The starting design is a nanobody that sits against the strands and loops of a DUF3892 domain-containing protein from Alcaligenes, using its three CDR loops and part of its framework.

Target: MAVSHHMPNDEGPNKNFMRWQMIEVAYVTKDMRRDPYERITHLGGAGWQRSQPDVVQQIEQGQEDYYILLDGIPAKLIVALSRFGAKYLKTELEVEEPHILLSLPSQAG

Starting binder: QLQLVESGGGLVQAGGSMRLSCAASRNVRRDSVGWHRQAPGKQRELVAKIFGGHPTYADSVKGRFTISRDNTKNTVYLQMNSLKVEDTAVYYCAAVVFRELEVYWGQGTQVTVSS

Structure prediction before any mutation:
Amino acid sequence: MAVSHHMPNDEGPNKNFMRWQMIEVAYVTKDMRRDPYERITHLGGAGWQRSQPDVVQQIEQGQEDYYILLDGIPAKLIVALSRFGAKYLKTELEVEEPHILLSLPSQAG
Amino acid sequence: QLQLVESGGGLVQAGGSMRLSCAASRNVRRDSVGWHRQAPGKQRELVAKIFGGHPTYADSVKGRFTISRDNTKNTVYLQMNSLKVEDTAVYYCAAVVFRELEVYWGQGTQVTVSS
């Protein structure tokens, strides 16, 4: 039986520098006019939505681990560079184009 | 409940190498597991973590430290090479458990790098 704990940023005296969370991505919003590497505009999940650039920044700062669930198993999101030099998100399972992320619903569903 | 036990710390000369081990009380393959360190008078900082197949390193240790995981032994390792006096700190193993909000911490192991 798992015990839920909802206060990661409010844990005692050390909470202000301990911002390490695993964050599930459940949906992505898309601009279908864009190149696949930049097509995702926002990522979101339960109670949150952030732009792709903001998620990239949080991952690069090393504090947050973003993931999707595939058959109950988490797959990590990582920052990659497109062939045009732009930073974008993919899962660790994709070689280049973020087709798994692009297949997520456009809203929590 | 997850328990984490560090081992392998001690005294080493600058330029030397040391391997830290973090034994987990159960499988951690779905979790984010890593190492933080705290030097006297400084804030605890991330050194390295592993979640999935991609490790993450602090800039100050890239190219010198390697994190790895052996899921058959429920153990995470930190191989530290080319050690500097600035690496002197207490090193803590830590984990964020899948679908929990709580961070679990080991007791820490002292690493002292002498010049």

Numbering is sequential along each chain, not by an antibody scheme. Binder residues S32, H36, K49, A94, V96 and V103 surround the target's W20, while S32 and K49 also engage its D65. The binder's F51 and F98 cover target M22, Y67 and P74, and CDR2 reaches target K76 and E92. All structures and effects of edits here are inferred from computational predictions, not measured.

## Positions 53 and 101

What does G53→L + L101→N do to the starting design?

The modelled interface improves greatly, and this variant becomes the parent. L53 keeps the backbone hydrogen bond to target E92 and adds packing against it. Where L101 had no lasting contact, N101 meets target Q21 and hydrogen-bonds to the M22 backbone. Either edit, or both, could be responsible.

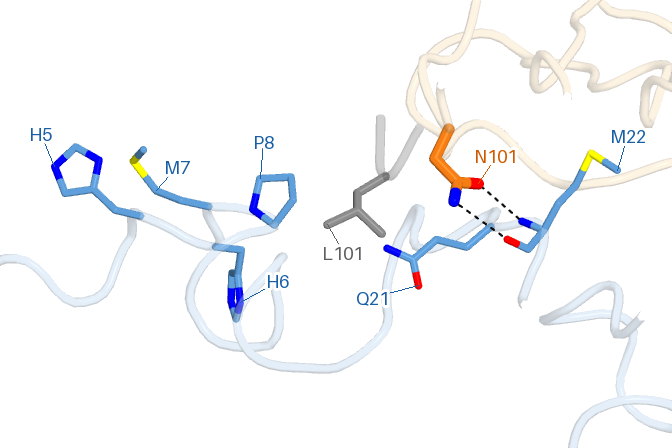
L101→N near target Q21 and M22, with the old side chain gray, the new one orange and target residues blue. Only one of the repeated predictions is pictured each time, with dashes for its possible hydrogen bonds; a bond that most other predictions lack is treated as absent in the text.

## Positions 30 and 54

How does R30→L + H54→S fare?

It brings a predicted gain, and both edits are carried forward. L30 rests on target P74, as arginine did. S54 gives up histidine's packing on target I78 and E92, but hydrogen-bonds to K76 and E92 through both backbone and side chain. A small hydroxyl may suit this charged spot, though its effect is not isolated.

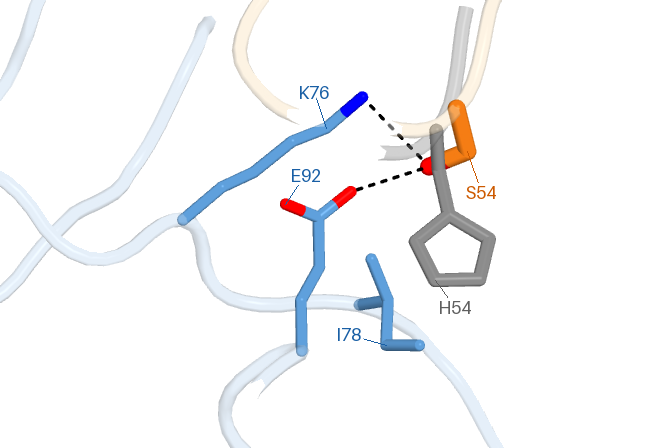
H54→S beside target K76, I78 and E92.

## Positions 98 and 101

What follows from F98→E + N101→V?

The modelled interface deteriorates sharply. F98 covered target M22, Y67, L69 and P74, whereas glutamate holds only Y67 and brings a like charge near target E24. V101 also loses the hydrogen bond to the target's M22 backbone, so both edits may contribute.

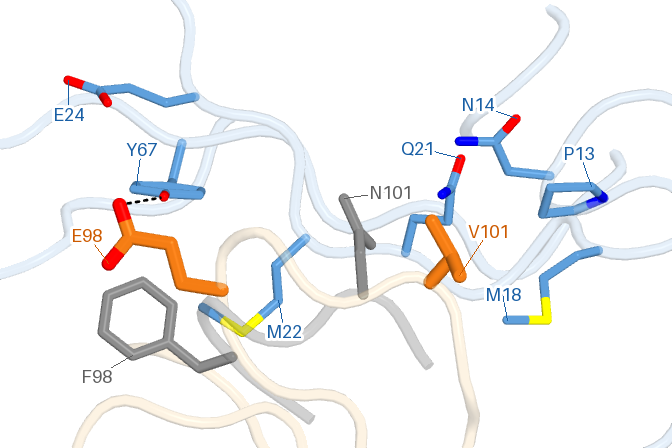
F98→E + N101→V near target Q21, M22, E24 and Y67.

## Position 51

What happens with F51→L in CDR2?

This edit is predicted to be beneficial and joins the parent. Leucine stays against target M22, D65 and K76, but loses Y67, P74 and the backbone hydrogen bond to K76. Meanwhile, binder S54 and T56 gain contacts with that lysine, and binder W105 reaches target M7. The smaller side chain may let its neighbours settle closer.

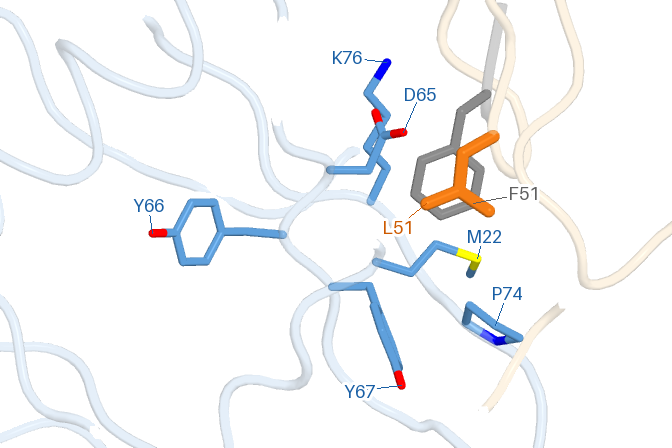
F51→L among target M22, D65, Y67, P74 and K76.

## Positions 54 and 103

How does S54→Y + V103→L compare with the parent?

The result is a large predicted loss. Y54 reaches target I78 but forfeits serine's side-chain hydrogen bond to E92, while L103 still touches target W20. The missing bond or the added bulk could explain it.

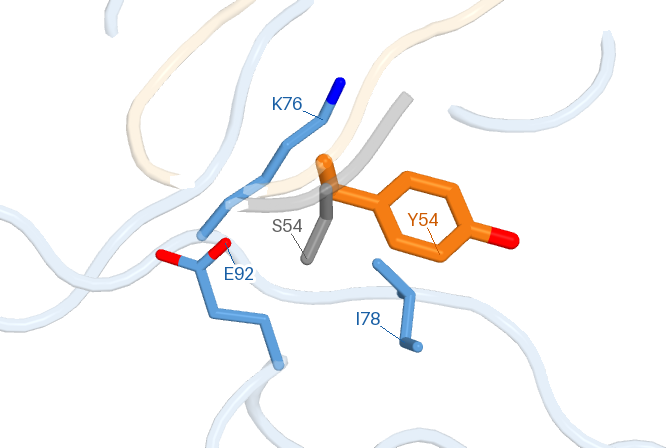
S54→Y beside target K76, I78 and E92.

## Position 96

What is the effect of V96→I?

It is predicted to be deleterious. Isoleucine touches target W20, Q21 and M22 just as valine does, but binder W105 loses target M7 and F17. The extra carbon may disturb how the framework sits.

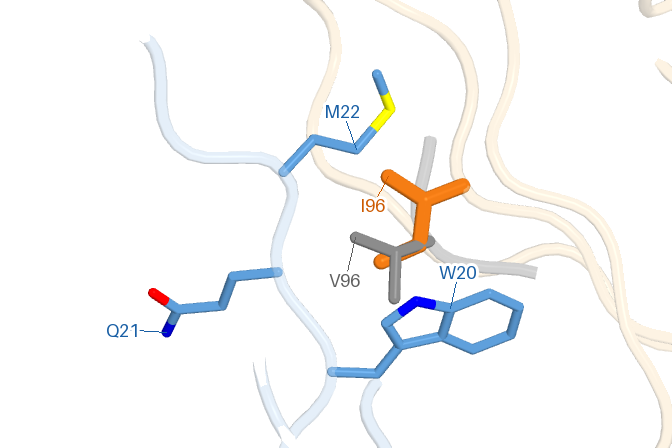
V96→I against target W20, Q21 and M22.

## Position 98

What does F98→T do on its own?

The modelled interface deteriorates greatly. Threonine retains target M22 and Y67 but not L69 or P74, and binder N101 and V103 lose contacts too. The broad phenyl ring appears both to cover this hydrophobic patch and to steady CDR3.

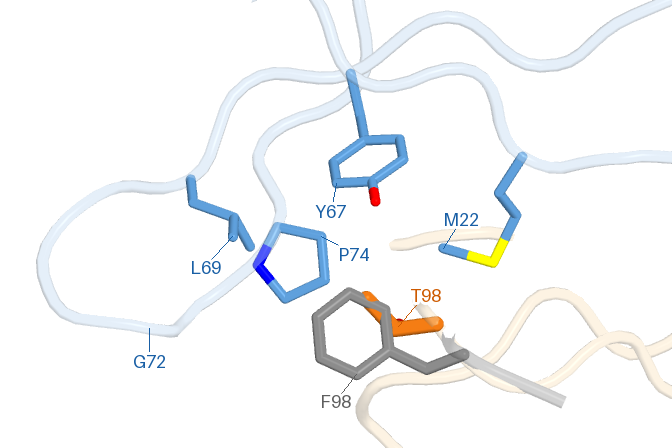
F98→T near target M22, Y67, L69 and P74.

## Positions 32 and 103

Where does S32→V + V103→E lead?

It leads to a large predicted loss, with no reliable placement of the binder. Valine cannot make serine's side-chain hydrogen bonds to target W20 and D65, and glutamate puts a charge where V103 met the same tryptophan. Both explanations rest on the parent's structure.

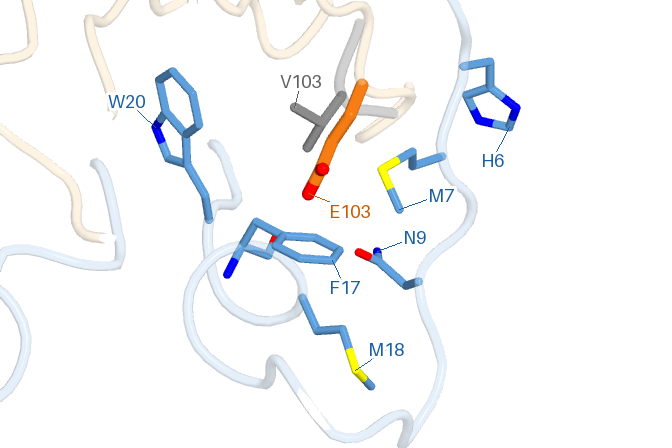
V103→E laid onto the parent's pose, near target F17, M18 and W20.

## Positions 53 and 102

What comes of L53→E + E102→Q?

The pair is predicted to be strongly deleterious. E53 only grazes target E92, losing leucine's packing and backbone hydrogen bond, plausibly through charge repulsion. Q102 lets go of target H6, and neighbouring binder N101 loses its hydrogen bond to the target backbone.

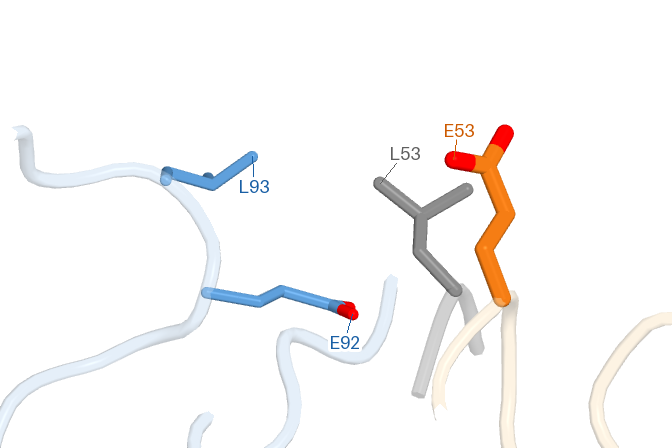
L53→E beside target E92 and L93.

## Positions 101 and 103

How does the interface respond to N101→L + V103→E?

It deteriorates severely in the model. L101 loses asparagine's hold on target Q21 and M22. E103 still lies against target W20 and even hydrogen-bonds to its backbone, but that apparently does not compensate.

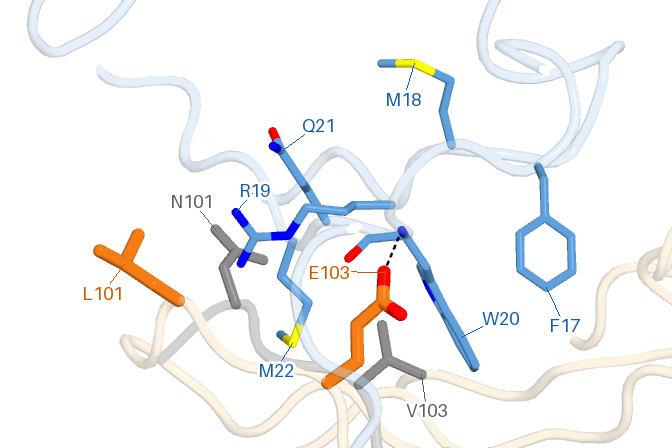
N101→L + V103→E along target W20, Q21 and M22.

## Positions 95 and 101

What if A95→Y + N101→F adds aromatic rings to CDR3?

The predicted loss is large, and the binder's position becomes uncertain. In the parent, A95 only brushes target W20, while N101 hydrogen-bonds to the target's M22 backbone. Phenylalanine cannot make that bond, and tyrosine may be too bulky.

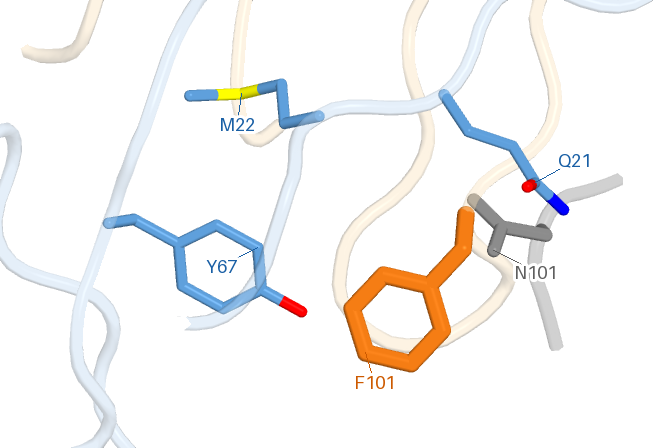
N101→F near target Q21, M22 and Y67.

## Positions 30 and 32

How does CDR1 take L30→D + S32→V?

This variant is predicted to be highly deleterious and yields no trustworthy pose. Aspartate places a charge where leucine met the target's hydrophobic I73 and P74, and valine removes the hydroxyl serving target W20 and D65. Either could be costly.

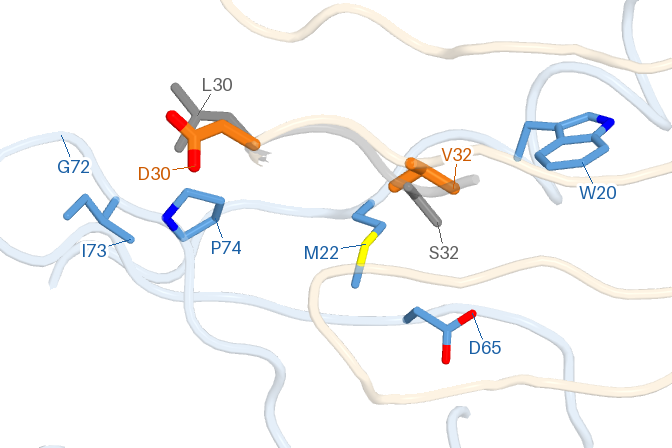
L30→D + S32→V near target W20, D65, I73 and P74.

## Positions 32 and 53

What about S32→W + L53→H?

The modelled interface deteriorates greatly, leaving no dependable structure to inspect. Tryptophan probably crowds the space that serine occupies by target W20, M22 and D65. The effect of histidine replacing leucine at target E92 cannot be separated from this.

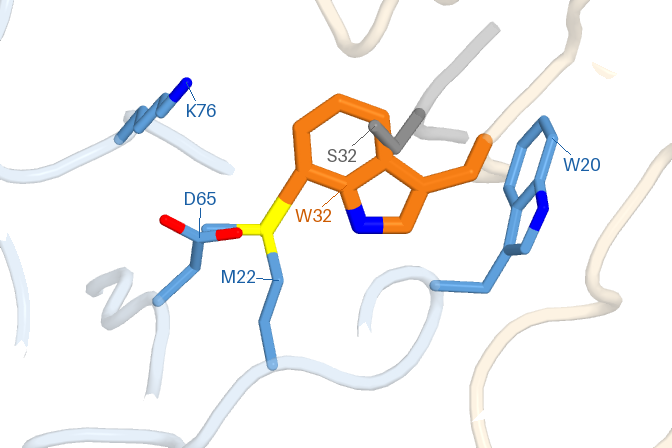
S32→W among target W20, M22, D65 and K76.

## Positions 52 and 53

What does G52→P + L53→Q do?

It gives a large predicted loss and an unresolved binding pose. G52 scarcely meets target E92, but proline restricts the backbone and might distort the turn that presents binder residue 53 to it. Glutamine's share is unknown.

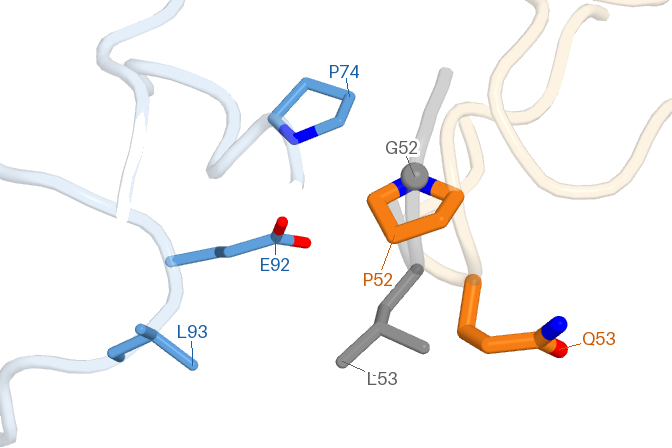
G52→P + L53→Q near target P74, E92 and L93.

## Position 53

How does a positive charge, L53→R, compare?

It is predicted to be neutral, so the parent keeps leucine. Arginine preserves the packing and backbone hydrogen bond at target E92 and adds a bond to that residue's backbone, with no evident benefit. No salt bridge appears.

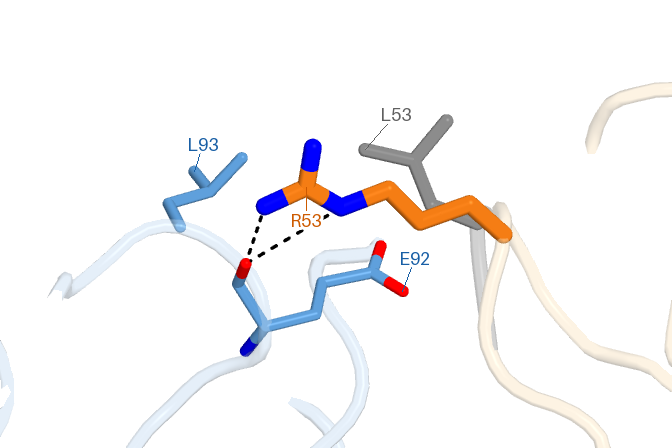
L53→R beside target E92 and L93.

## Position 96 again

What results from V96→L?

The modelled interface deteriorates. Leucine touches the same target residues as valine, W20, Q21 and M22, so the contacts do not explain the result. Together with the isoleucine variant, it suggests a space sized for valine.

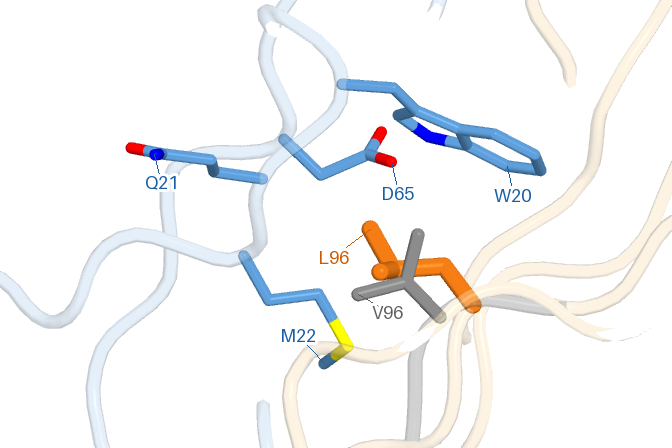
V96→L against target W20, Q21 and M22.

## Positions 53 and 103

How does L53→I + V103→A turn out?

The modelled interface holds about level, and the parent stands. I53 engages target E92 as leucine does. A103 leaves target W20 and only skims H6, suggesting that valine's packing here is dispensable, at least in this pairing.

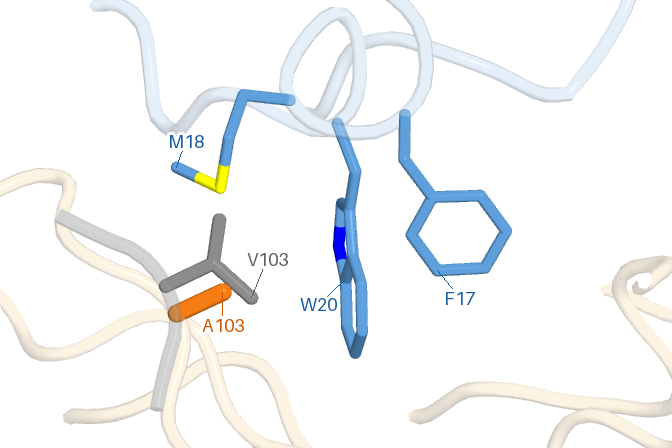
V103→A near target F17, M18 and W20.

## Positions 31 and 102

What is the outcome of D31→Y + E102→L?

It is a predicted loss. D31 grazed target M22 and E102 rested on target H6, but neither replacement makes a lasting contact. The pose shifts: binder L51 and R99 gain contacts, while L30 leaves target I73 and P74 and S32 loses its hydrogen bond to target W20.

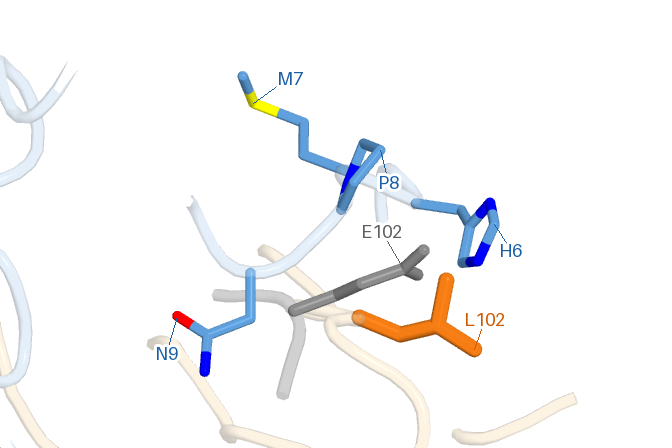
E102→L near target H6, M7, P8 and N9.

## What the target favors

The best design is the parent formed by adding F51→L. It carries R30→L + F51→L + G53→L + H54→S + L101→N, a large predicted gain over the start, and its interface is modelled with confidence.

Final binder: QLQLVESGGGLVQAGGSMRLSCAASRNVRLDSVGWHRQAPGKQRELVAKILGLSPTYADSVKGRFTISRDNTKNTVYLQMNSLKVEDTAVYYCAAVVFRENEVYWGQGTQVTVSS

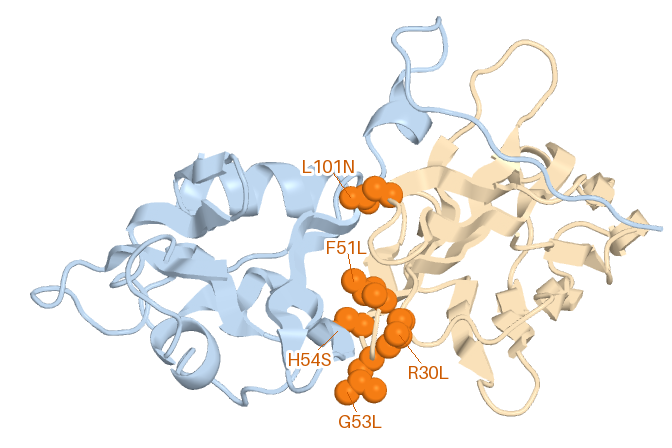
The final complex, with the target pale blue, the binder pale orange and side chains that differ from the start as orange spheres.

The predictions favor a close fit around target W20 and M22. On the binder, that means a small hydroxyl at 32, valine at 96 and leucine over phenylalanine at 51, with K49 pairing with target D65. The binder's F98 should cover the patch around target Y67, L69 and P74, with L30 alongside.

At the edges, the favored designs use short polar side chains: S54 for target K76 and E92, and N101 for the target's M22 backbone, though neither was tested alone. Binder position 53 accepts leucine, isoleucine or arginine against target E92.

The predictions argue most directly against enlarging binder V96 or trading F98 for a small polar residue. Paired edits also caution against replacing binder S32, hydrophobic residues at 101, acids at 30, 53, 98 or 103, proline at 52, and large rings at 54 or 95.